Variants of a minibinder against a DUF1971 domain-containing protein

The target was a DUF1971 domain-containing protein from Pseudomonadota.

Target sequence: MNQKDCLALPPGAQAYKRTPVFTQDTVPAGLLRDHVTREGTWALIHVLEGVVRYRVPGLDVEQDLHPAAAPGVVLPQMPHSVQPVGAVRFFVEFYALQPQEQAGRPGLPSTGLVE

Starting binder sequence: SEEKAKLFMKTINKYLRKWDKVVDKYPKDKKKQKKYARIIAKKMIKDLKKKGLTRQEILDKVKEYRDTIDLMYPEVEIFADAAIEILKN

The predicted pose of the binder on its target:
Amino acid sequence: MNQKDCLALPPGAQAYKRTPVFTQDTVPAGLLRDHVTREGTWALIHVLEGVVRYRVPGLDVEQDLHPAAAPGVVLPQMPHSVQPVGAVRFFVEFYALQPQEQAGRPGLPSTGLVE
Amino acid sequence: SEEKAKLFMKTINKYLRKWDKVVDKYPKDKKKQKKYARIIAKKMIKDLKKKGLTRQEILDKVKEYRDTIDLMYPEVEIFADAAIEILKN
Repeated sequence: MNQKDCLALPPGAQAYKRTPVFTQDTVPAGLLRDHVTREGTWALIHVLEGVVRYRVPGLDVEQDLHPAAAPGVVLPQMPHSVQPVGAVRFFVEFYALQPQEQAGRPGLPSTGLVE
Repeated sequence: SEEKAKLFMKTINKYLRKWDKVVDKYPKDKKKQKKYARIIAKKMIKDLKKKGLTRQEILDKVKEYRDTIDLMYPEVEIFADAAIEILKN
């Protein structure tokens, strides 16, 4: 079984928020280290220009994401990181099975794209 | 402006690297995390003002930063909230 095949959004997941477009100069430093999303939050990494190297050490996954590739899939609570390879433009889109409830959790202002 | 947005991001990333060391040293001590978050955030705000951003511009950008990457929970939220608290007082 290919561990890459386990990287998928669950059926019924809906987008509720996205980041602005990041470049190699504006990507938050925290994304460049191993980090996790909140419980119940999946994400898609959409590369618009250039290459973003996506790593999931727990699944032994390393992918170069680019505009012609499928978006990178982020699983809840799974340590991962991204690394721009030169000049890039990319953004992150957040998904949940209960998007209204997830967007309204304490510490997350509800200003996302889908509410 | 886009030039101010780049300057803000370069500066906050510098101080977030300092913040990361605090989290690594005190991963379970929230009281110390909050204390050092305030110290580092004060230094960041002073640096941003010296670089020409106003108090309101810094506040707006920190809120935007928190809103767009708040799913880098919880470490980024602690630092961003400390900065917002300082800027509102």

All structures and effects on binding were computed, and none was tested by experiment.

Round 1. The binder mutation L71V was predicted to have essentially no effect on binding. In helix 3, leucine had rested against target R38 and F94. The smaller valine kept both, touched target K17 and T41, and formed a backbone-to-backbone hydrogen bond with R38. These additions brought no evident advantage, and the starting design remained the running best.

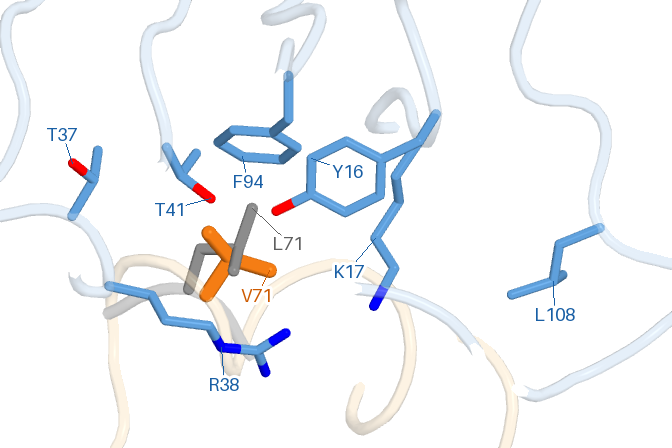
L71V near target K17, R38, T41 and F94, with the old side chain in gray, the new one in orange and target residues in blue. Each close-up shows one of several predicted models, with close polar atoms joined by dashes; the text goes by what most predictions agree on, which may be fewer bonds.

Round 2. The binder was altered by Y73F, and its modelled grip stayed about as it was. This loop tyrosine had only grazed target V36, whereas phenylalanine, lacking the hydroxyl, lay against target G30, L31 and H35. Binder R17 also met target A29, while binder Y65 left target P28. The mutation was not kept.

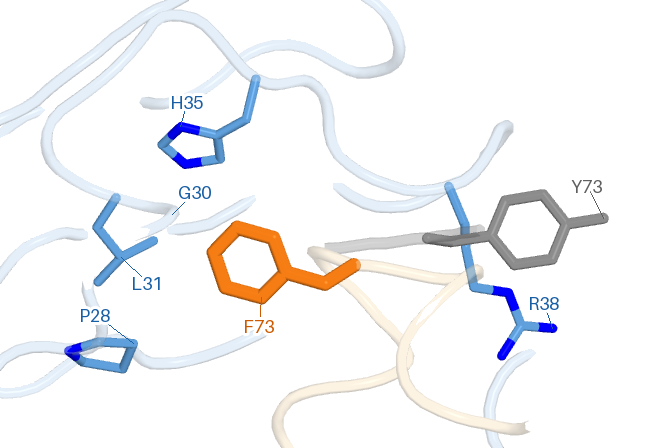
Y73F beside target G30, L31 and H35.

Round 3. With L71Y, predicted affinity held, and the running best was unchanged. Tyrosine preserved leucine's contact with target F94 but not that with R38. Leucine, valine and tyrosine all reached F94, which may explain why the position accepted such different sizes.

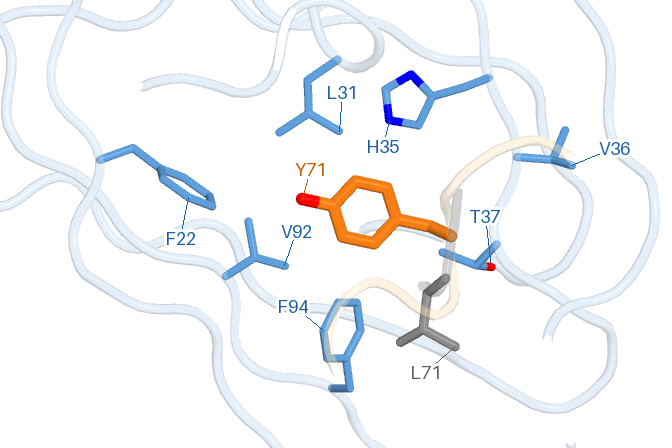
L71Y among target F22, L31, V92 and F94.

Round 4. N13L pushed predicted binding downward and was discarded. The helix 1 asparagine had hydrogen-bonded to the backbone of target V27 and A29 while sitting against P28 and A29. A leucine side chain cannot form such bonds, a likely cause of the decline, although the variant could not be placed reliably on the target.

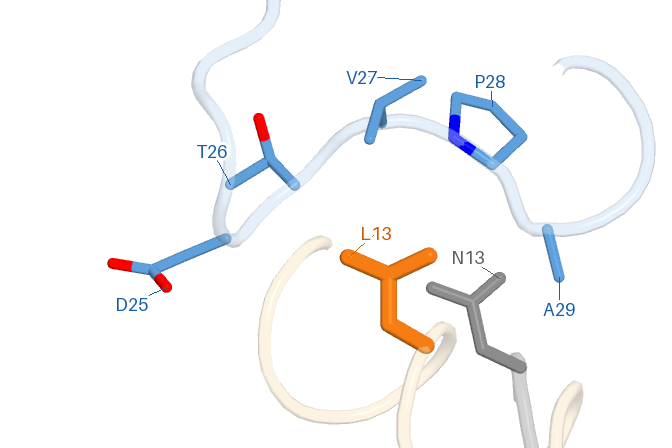
N13L near target V27, P28 and A29.

Round 5. T68M had no appreciable effect on computed binding. In helix 3, threonine had touched target T19, and the longer methionine extended to P20 and F22 as well. A salt bridge also appeared between binder D24 and target R33. Despite the broader contact, the starting design stayed the running best.

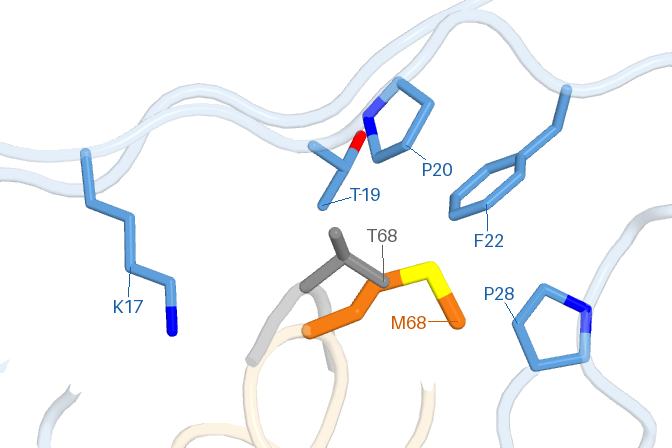
T68M alongside target T19, P20 and F22.

Round 6. Altering the binder by Y73N left its expected grip much the same. Tyrosine had brushed target V36, and the small, polar asparagine made similarly faint contact with target G30 and V36. Together with round 2, this suggested that little depended on this loop side chain. Tyrosine was retained.

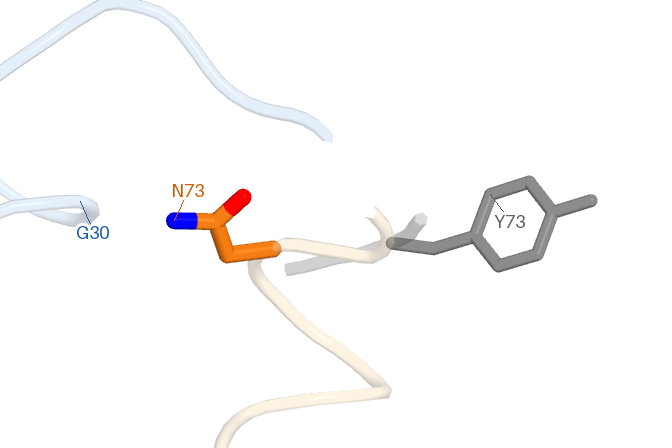
Y73N near target G30, with the old binder laid onto the new pose.

Round 7. After D67N, modelled affinity held steady, and the mutation was not adopted. The binder shifted on the target, but this helix 3 position kept its backbone hydrogen bond to target K17. A bond made through the backbone plausibly had little need of the aspartate's charge.

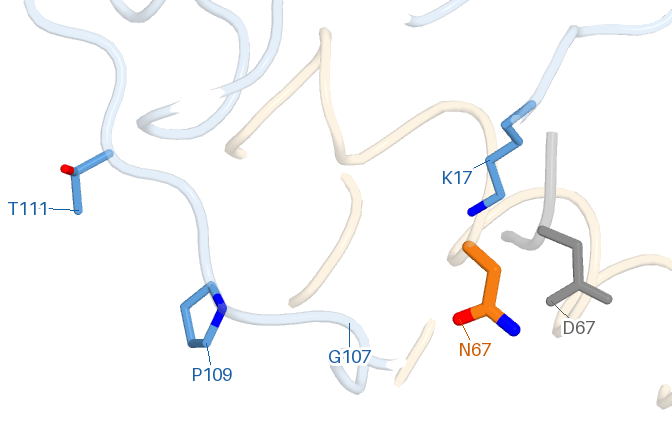
D67N with target K17, G107, P109 and T111.

Round 8. M72I moved predicted binding neither up nor down to any real degree. The helix 3 methionine had lain against target L31, and isoleucine touched both L31 and F94. A branched aliphatic side chain of similar size apparently suited these hydrophobic neighbours about equally well. Methionine stayed in place.

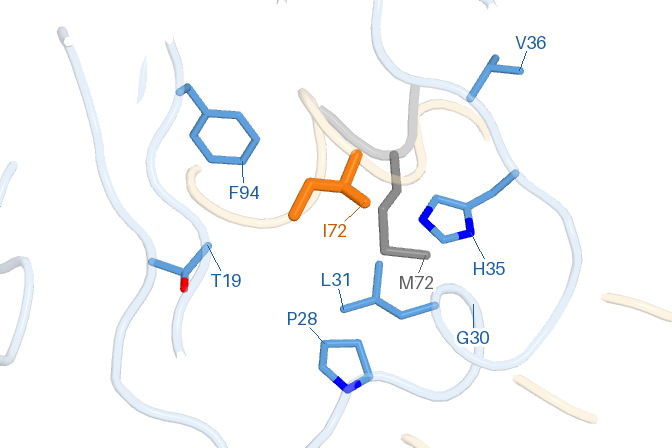
M72I amid target T19, L31, H35 and F94.

Round 9. E75R was predicted to improve binding greatly, and the variant became the running best. The helix 4 glutamate had made no stable contact with the target. Arginine sat close to target R33, a pairing of like charges that did not itself explain the gain. Elsewhere, binder D24 formed a salt bridge with target R33, binder R17 met target A29 and binder M72 reached target F22, while binder Y65 left target P28. The benefit may have been indirect, although the D24 and R17 contacts had each appeared earlier without helping.

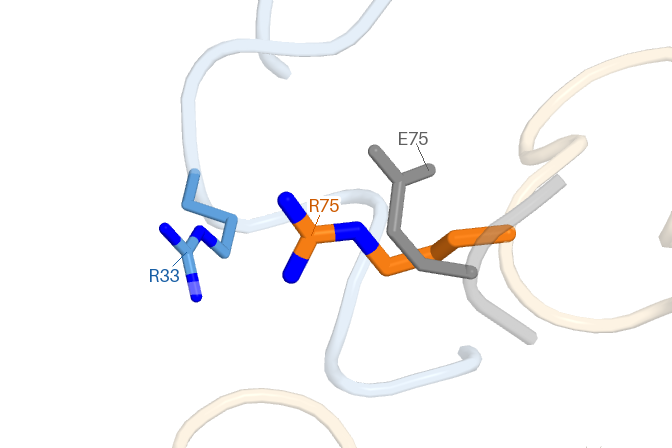
E75R and target R33.

Round 10. The binder, now carrying R75, was altered by M72S, and its predicted grip was thereby loosened sharply. In this background, methionine occupied a largely hydrophobic pocket lined by target T19, F22, L31, V92 and F94. Serine kept only F94, probably being too short and polar to fill the space. Binder L71 gained contact with target K17, but the mutation was dropped.

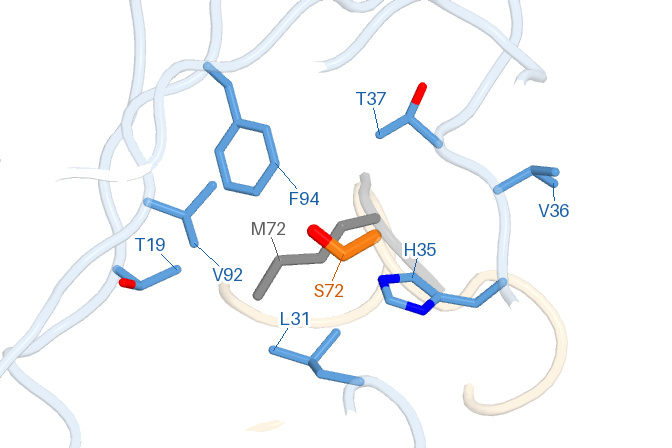
M72S among target T19, L31, V92 and F94.

Round 11. As a result of P74W, computed affinity decreased, so proline was kept. At the start of helix 4, proline had rested on target R38, whereas tryptophan lay against target P109, T111 and G112. Binder E77 lost its salt bridge to target R38, and binder N13 its packing against target A29, although binder L71 reached target K17. The bulky ring seemed to cost more useful interactions than it supplied.

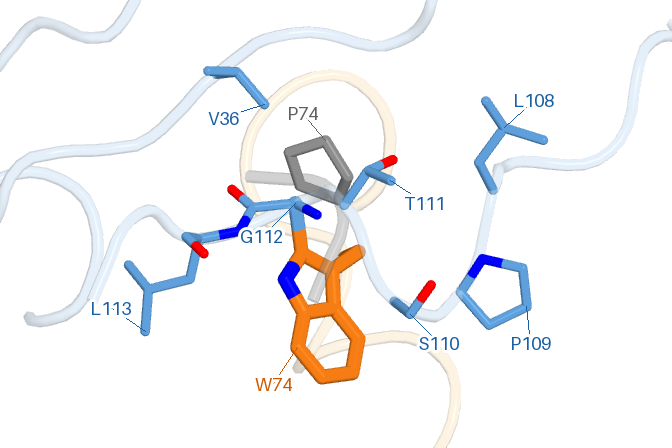
P74W beside target P109, T111 and G112.

Round 12. K10I pushed modelled binding upward and joined E75R in the running best. At this helix 1 position, lysine and isoleucine both touched target D25, so that contact did not account for the improvement. Binder D67 newly leaned against target L108 and P109, which may have reflected a small adjustment in how the binder sat.

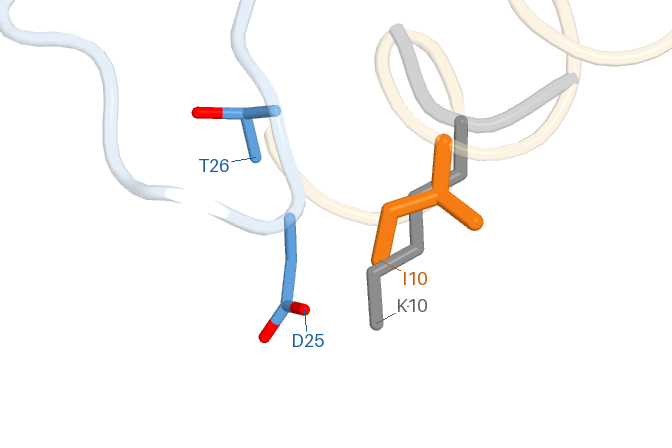
K10I next to target D25 and T26.

Round 13. M72S, repeated with I10 present, was predicted to weaken binding severely and was again rejected. Serine retained target F94 but gave up T19, F22, L31 and V92. Binder M9 also parted from target F22, and binder D67 from target L108 and P109, while binder L71 gained target K17. The result supported the inference that the pocket needed filling.

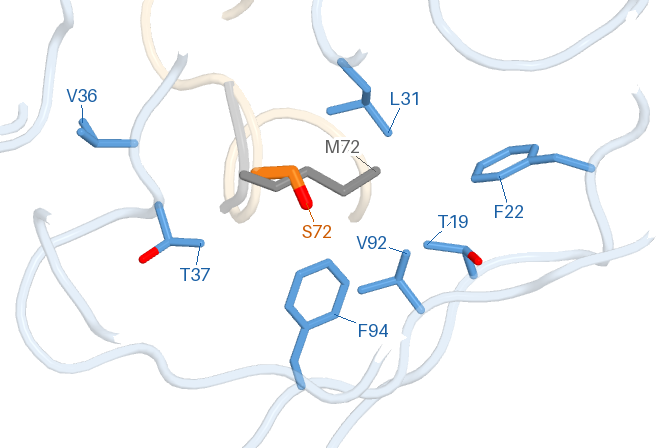
M72S with target T19, F22, L31, V92 and F94.

Round 14. The binder was altered by D70S, which tightened its predicted grip and was carried forward with K10I and E75R. The helix 3 aspartate had packed against target R38 and formed a salt bridge with it; serine instead engaged R38 through a backbone hydrogen bond. Binder L71 gained target K17, while binder D67 lost its hydrogen bond to that residue and its contacts with target L108 and P109. The smaller side chain may have let the backbone settle more favorably against the target.

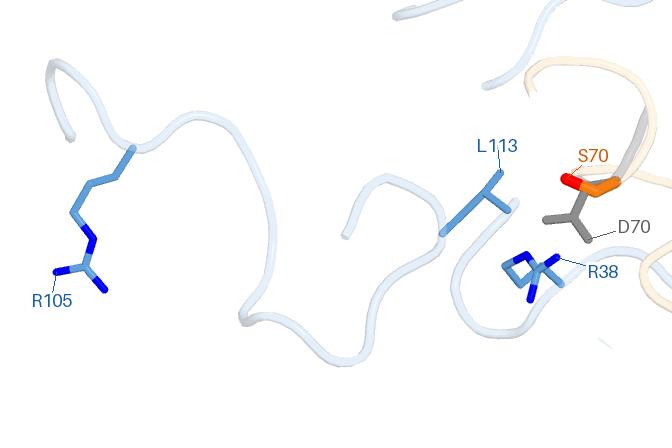
D70S near target R38, R105 and L113.

Round 15. Following T68I, expected affinity held, and the running best stood. Isoleucine touched target T19 just as threonine had, while binder M9 lost contact with target P28. As with methionine in round 5, the threonine hydroxyl appeared dispensable, and extra hydrophobic surface offered no clear benefit.

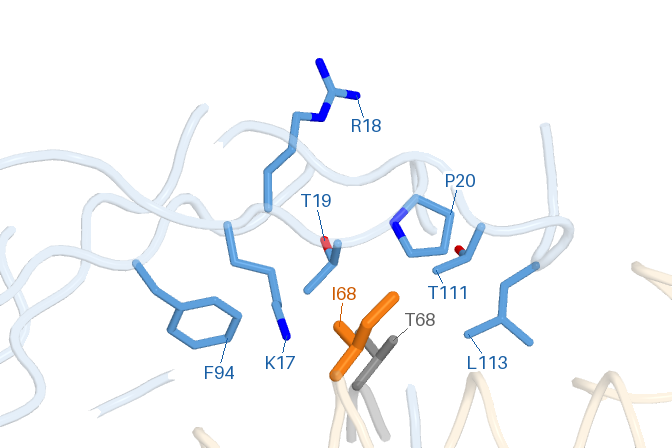
T68I alongside target K17, R18, T19 and P20.

Round 16. M72F pushed predicted binding steeply downward and was not kept. Phenylalanine retained target T19, L31 and F94 and added H35, but lost F22 and V92. Binder I69 also separated from target F22, and binder P74 from target R38. Hydrophobicity alone seemed insufficient: the rigid ring probably fitted the pocket less well than an aliphatic chain.

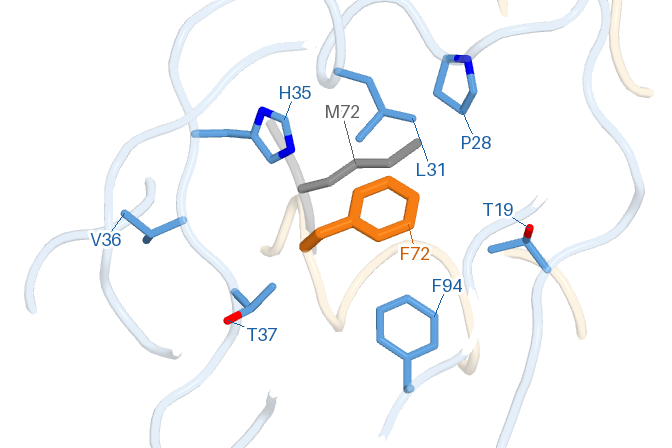
M72F amid target T19, L31, H35 and F94.

The best design in the series combined K10I, D70S and E75R. Its predicted binding was far better than that of the start, and its interface was modelled with confidence.

Final binder sequence: SEEKAKLFMITINKYLRKWDKVVDKYPKDKKKQKKYARIIAKKMIKDLKKKGLTRQEILDKVKEYRDTISLMYPRVEIFADAAIEILKN

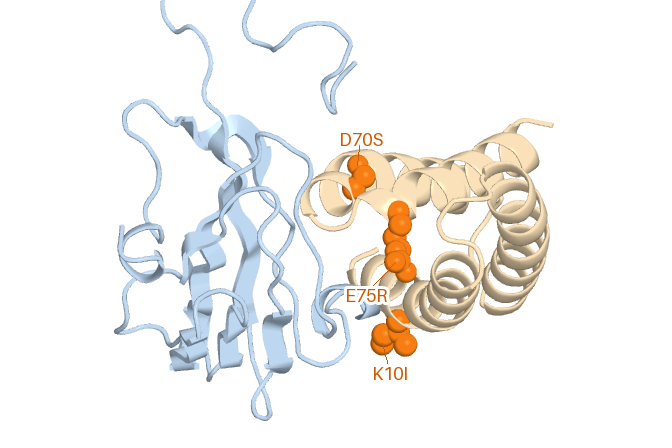
The whole final complex, with the target in pale blue, the binder in pale orange and the side chains that differ from the start as orange spheres.

Overall, the predictions favored a medium-sized aliphatic side chain at binder position 72, where methionine filled the pocket of target T19, F22, L31, V92 and F94; isoleucine was comparable, but was tried only in the starting design. They also favored asparagine at 13, hydrogen-bonded to the backbone of target V27 and A29. Around target R38, the preferred binder offered a small serine at 70, backbone hydrogen bonds from S70 and L71, proline at 74 and a salt bridge from E77. Arginine at 75 and isoleucine at 10 were favored for reasons their own contacts left unclear, while binder positions 67, 68, 71 and 73 tolerated the replacements tried. The models argued against a small polar or aromatic residue at 72, a bulky ring at 74, and loss of the hydrogen-bonding amide at 13.